Fitting a minibinder to the Brassica protein BnaC03g15900D

The starting design is a 72-residue minibinder whose two helices lie against the helices of its target, the Brassica protein BnaC03g15900D.

Target sequence: MADEATRTAFLEIQASMIDLTGKLKQVQTQMRNKEGDRKRAYLTLEELRPLPEDTNTYKSIGRTFLLEPKSVLEAEQEQKFKDSEATIASLQTSKENLEKKIAEVENSLKELLQQEPGIARQIMSMSM

Starting binder: SLSPEEARRLMQEWLEEFERALRRFREALDRAEEDDDDDEDEEQEEVDEAYGRFMRAFNSFFGRAFSLLFLA

Structure prediction before any mutation:
């Protein structure tokens, strides 16, 4: 009989499930934040696009505005967009790995609960 | 005073409740990742609610299952 081994496996599954699902929620929050960054860069580019190239455009730095050519501002926003996309892709890969691990732990739980000899013996010795 | 058959059936029902809550949490995460609108706060509330429901089902399942399997 593996009551002690079964108990240990059950506790390990419990710990793994809470750890993995907490990490999954954290990854979702990080993705949400980076999707916001990407959207802001996109919207800034949409505002800059129709302006003539010689338009006086300004960059806010704290309480100050600096003249910066439109093409430089566009390049900066394009880089922010690109960096955000790369981070989101990395987070998506992490999310997929976590989802696989959660499915594996879920399957391990089902297998553990299907072990007839240990479960039947425990049920027969139950007190309510 | 549970029969072995009744106890096994209850365990399966509790497992199904847990799995439904986990699935709904994952579905809420997937809906929050769709970039179809600026309703981020509503999507985040849905994720937080689904996670809370999952955590309650998680604690309920493991507490009940542990008692049934190991404390009888």

Binder L15, F18, F61, F62 and L69 cover a hydrophobic surface that includes target F10, M17, L109 and L113. Toward the turn between the binder's helices, acidic side chains pair with target K25, R32 and K95. All structures and outcomes here are computed predictions, untested by experiment.

What happens with E19P+D38F+A72S? The design ranks worse. Binder position 19 loses its salt bridge to target K110, position 72 leaves target M126, and loop position 38 has no steady contact either way. Proline may disturb the first helix, though its effect is not isolated.

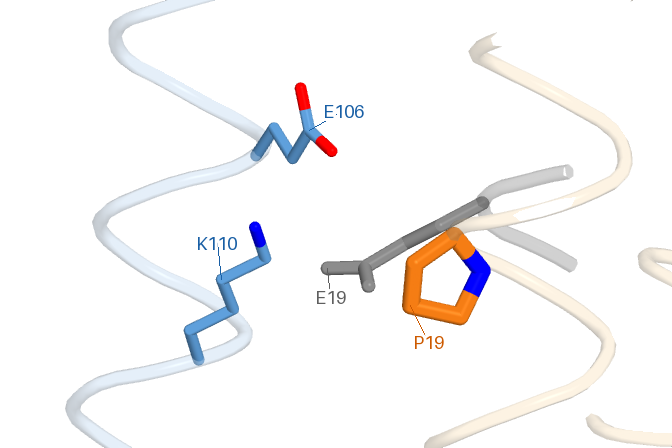
E19P beside target E106 and K110, with the old side chain gray, the new one orange and target residues blue. Throughout, dashed lines are the polar contacts of just the one model drawn; the text goes by what most predictions agree on, which may be fewer bonds.

How does E33D+F66G fare? It ranks better and becomes the current lead. In the binder's first helix, the shorter D33 keeps the salt bridge to target K95 but stops resting against M31. In the second, glycine gives up the ring's contacts with target R7 and L11 and only grazes F10, while binder F70 picks up target L11. These contacts do not readily explain the gain.

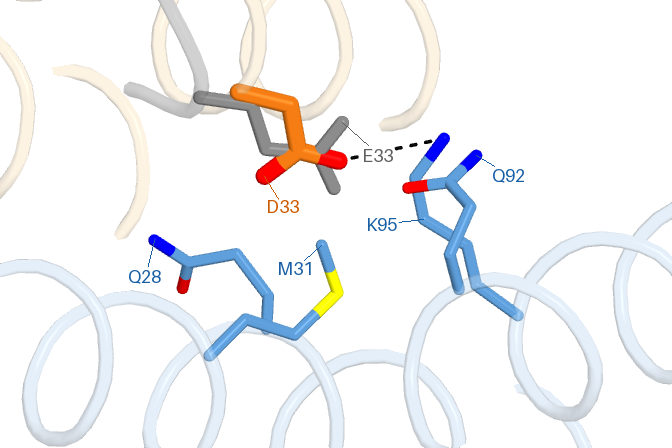
E33D among target Q28, M31, Q92 and K95.

What does R8Q+L69F do to this new lead? The ranking barely moves. Binder Q8 hydrogen-bonds to target R121, and F69 retains target F10 and I119 while reaching A2 and R7. Losses elsewhere, including binder L15 against target L109, may offset these additions.

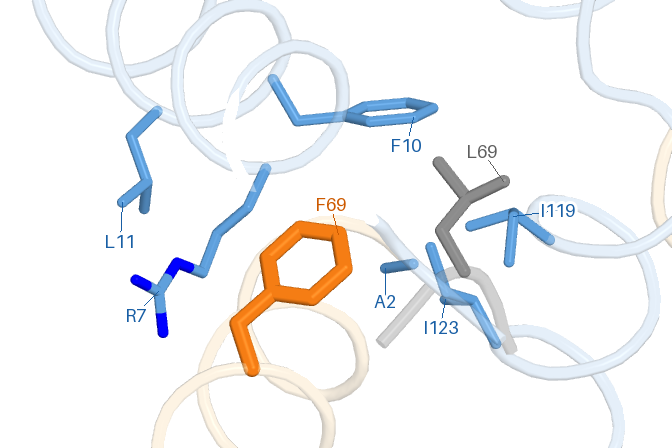
L69F with target A2, R7, F10 and I119, the old binder overlaid on the new pose.

Where does R26A+M55F+F70Y land? Far below the current lead. Binder R26 only brushes target E99, but M55 covers target I18 and F70 lies against target R7, F10 and L11. None of their replacements holds a steady contact. Losing that second-helix packing is a plausible cause.

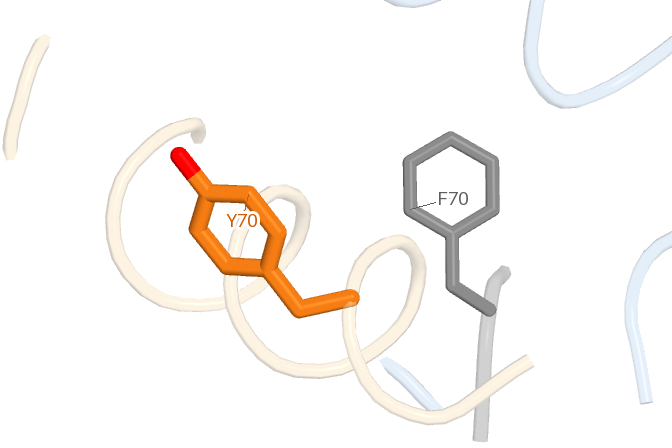
F70Y, with the old binder overlaid on the new pose and no target residue near enough to draw.

And E40F+D48Y? This pair is predicted to diminish binding. Binder F40 keeps the backbone hydrogen bond to target R32 and adds packing there, while Y48 leans on target K25 in place of a salt bridge. Removing acids probably suits this basic patch poorly.

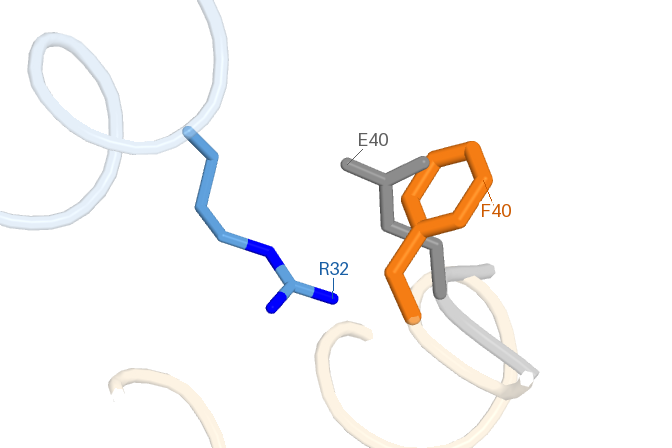
E40F next to target R32.

What comes of F58M+L71M? The design ranks about level. Binder M58 still meets target M17 and I18, though no longer Q14, and M71 in the tail settles against target M126. An aromatic ring seems unnecessary at position 58.

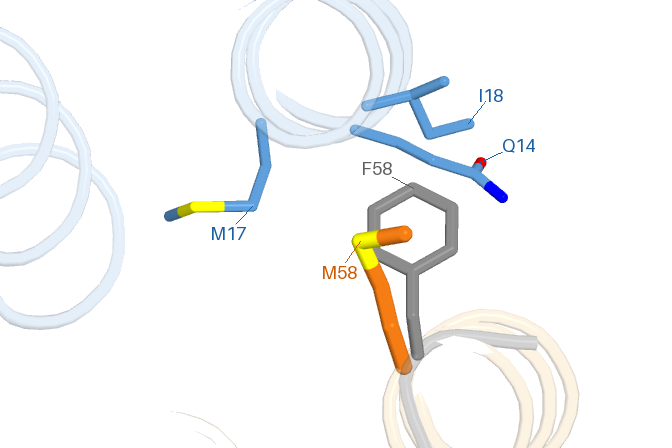
F58M facing target Q14, M17 and I18.

How about E19N+D48E+L68Y? This round ranks worse. Binder N19 loses the pairing with target K110, E48 preserves the one with target K25, and Y68 adds target Q122 to its contacts with I123 and M126. The contacts single out no culprit, and a preserved charge need not mean a preserved fit.

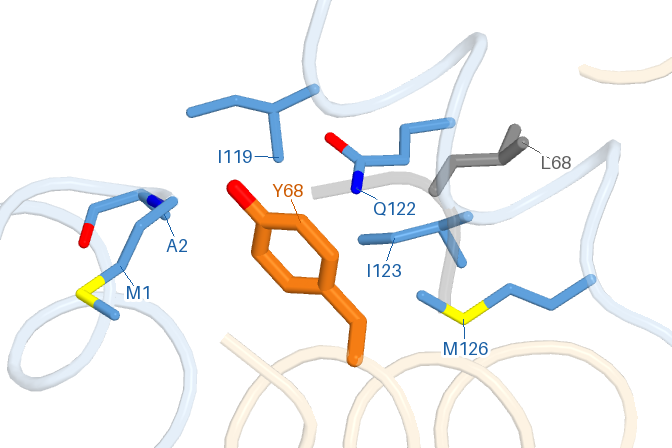
L68Y near target Q122, I123 and M126, the old binder overlaid on the new pose.

What follows from F25Q+E43W+F62W? Predicted binding falls sharply, and the binder cannot be placed reliably. In the current lead, F25 lies along target K25, E43 pairs with target R32, and F62 nestles among target F10, I13 and Q14. A lost nonpolar surface, a lost charge or an oversized ring could each contribute.

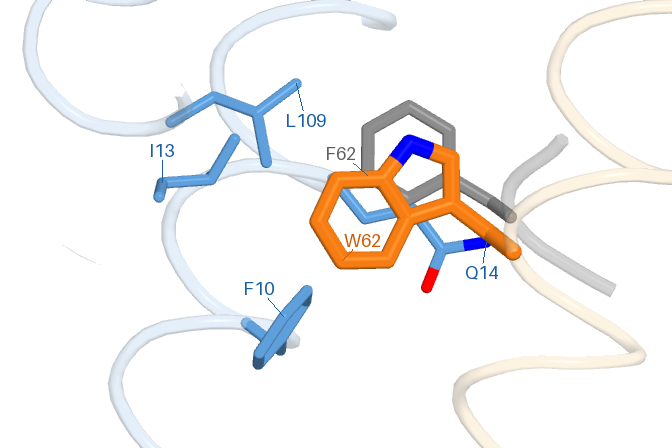
F62W with target F10, I13, Q14 and L109.

How does L15F+E43H+F54W compare? It ranks much the same. Binder F15 keeps target L109 and L113 and adds K110, while W54 gains target M17 and a hydrogen bond to T21. H43 drops the salt bridge to target R32, so that pairing is apparently dispensable or compensated by the larger rings.

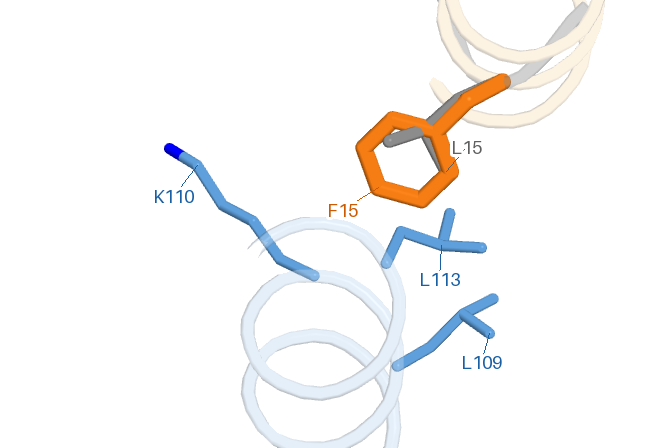
L15F against target L109, K110 and L113.

What should we expect from L15D+E19Y+D38E? It ranks far worse, with no trustworthy arrangement of the complex. Binder position 38 has no steady partner to lose, and Y19 removes a charge beside target K110. The likeliest problem is D15, which puts a carboxylate where leucine meets target L109 and L113.

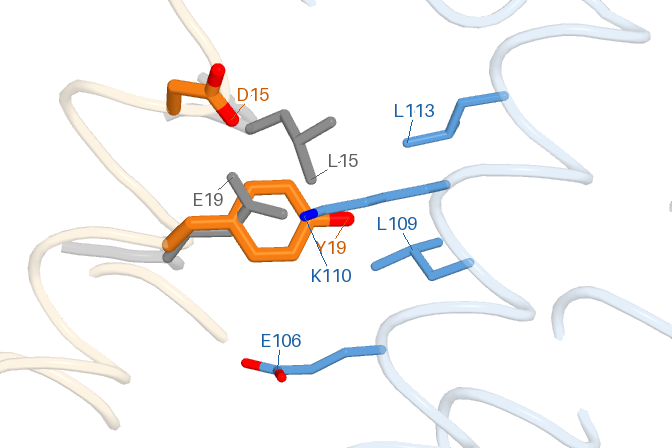
E19Y and L15D with target E106, L109, K110 and L113.

What about E19A+L22Q+F25L, all in the first helix? They are predicted to diminish binding greatly, leaving the binder's placement uncertain. Binder L22 normally touches target M17 and I102, nonpolar partners that probably suit glutamine poorly. Shrinking F25 beside target K25 and removing E19's charge may also matter.

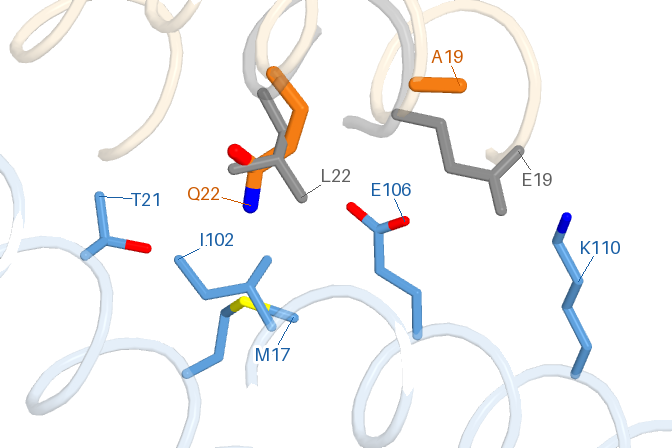
L22Q and E19A with target M17, I102, E106 and K110.

Where does E19L+L69Y+L71N leave us? Roughly where we were. Binder L19 rests against target E106 and K110, shedding both a repulsion and a salt bridge, which suggests that the glutamate is not essential. Y69 trades target F10 and I119 for T6 and Q122, while position 71 still only skims target M126.

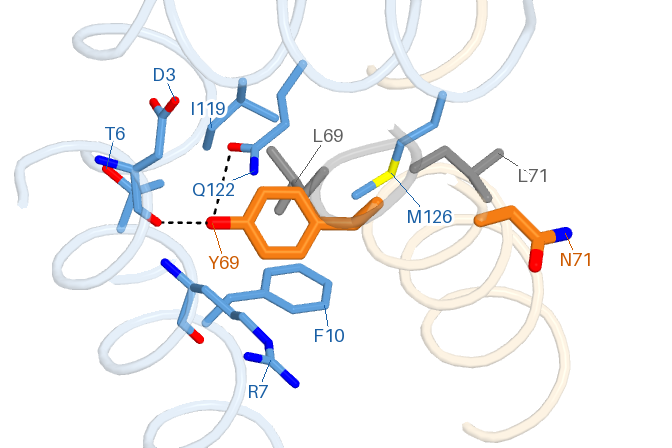
L69Y and L71N near target T6, F10, I119, Q122 and M126.

What is the effect of R8Q+R26Q+F58R? The combination is predicted to boost binding and becomes the current lead. Binder Q8 has no steady partner, Q26 lightly touches target E99 and I102, and R58 keeps target I18 while releasing Q14 and M17. Meanwhile target E106 gains a salt bridge from binder R23 and packing from binder L22. That rearrangement may help, but no single mutation can take the credit.

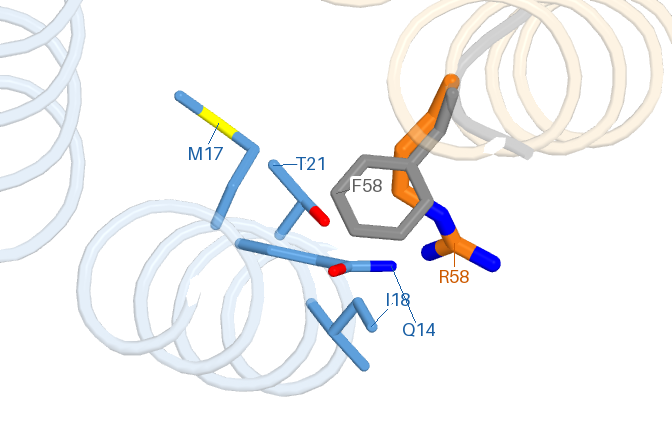
F58R beside target Q14, M17, I18 and T21.

How does this lead respond to M11A+L29I? Its rank is essentially unchanged. Binder A11 gives up most of methionine's contact with target L113 and I119, while I29 keeps target L24 and Q28 and adds K95. The changes may be minor or may cancel.

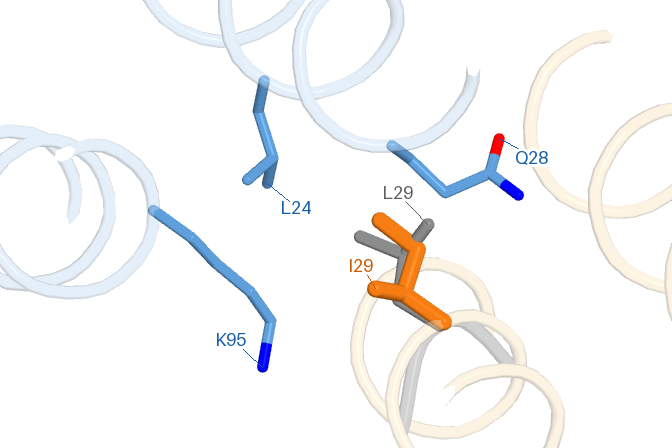
L29I among target L24, Q28 and K95.

What does L29Y+L69D bring? A far worse ranking and a shifted binder. Y29 leaves target L24 and reaches M31, R32 and K95, D69 loses target F10 and I119, and binder R23 parts from target E106. A charge facing the nonpolar patch around target F10 could explain the displacement, although the bulkier Y29 may share the blame.

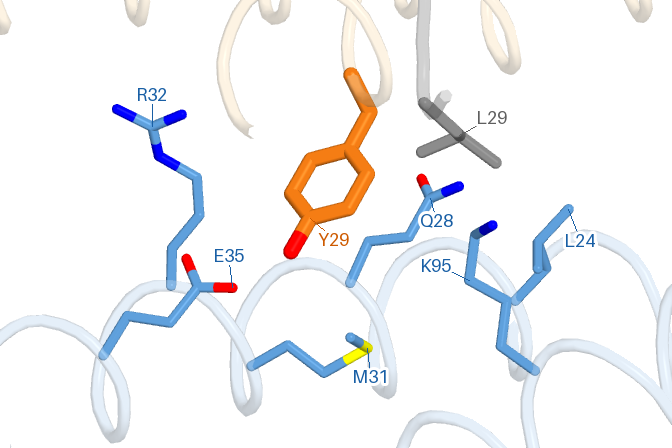
L29Y with target L24, Q28, M31, R32 and K95.

And what of F62N+A65M+L69R? The design ranks far worse, and the binder moves. In the current lead, each of these second-helix positions touches target F10. Now N62 merely grazes target Q14, M65 meets target M124 and S127, and R69 has no steady partner. Nonpolar cover for target F10 appears important.

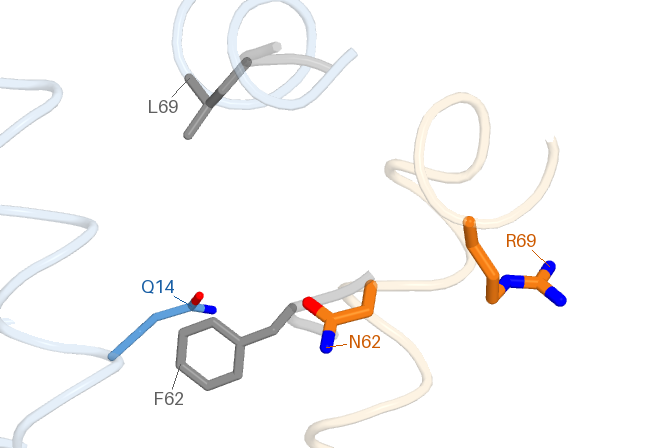
L69R and F62N with target Q14, the old binder overlaid on the new pose.

The best design overall carries E33D+F66G and R8Q+R26Q+F58R. It ranks better than the start, and its interface is predicted with confidence.

Final binder: SLSPEEAQRLMQEWLEEFERALRRFQEALDRADEDDDDDEDEEQEEVDEAYGRFMRARNSFFGRAGSLLFLA

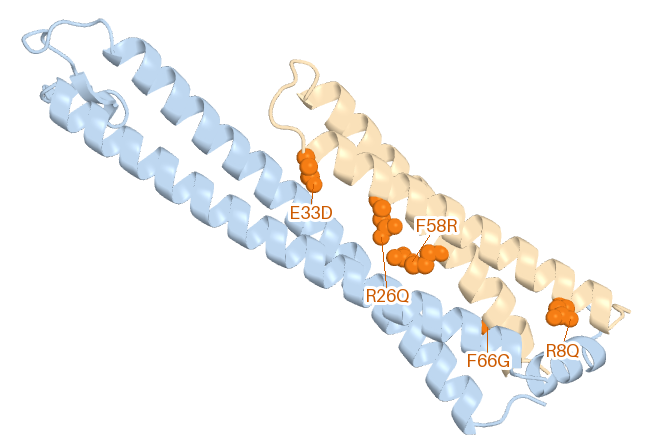
The final complex, with the target pale blue, the binder pale orange and side chains that differ from the start as orange spheres.

So what does this target want? The predictions favor hydrophobic binder residues at 15 against target L109, at 22 against target I102, and at 62, 65, 69 and 70 around target F10, with phenylalanine retained at 25. They also favor keeping binder D30 and D33 by target K95, D41 by target R32, D48 by target K25, and R23 by target E106. Binder positions 58 and 66 need no ring, while 15, 54 and 69 can accept larger aromatics.

Because the mutations come in groups, each preference is an inference. The predictions argue against charges at binder positions 15 and 69, polar amides at 22, 25 and 62, proline within the first helix, and replacing the acids at 40 and 48 with aromatics.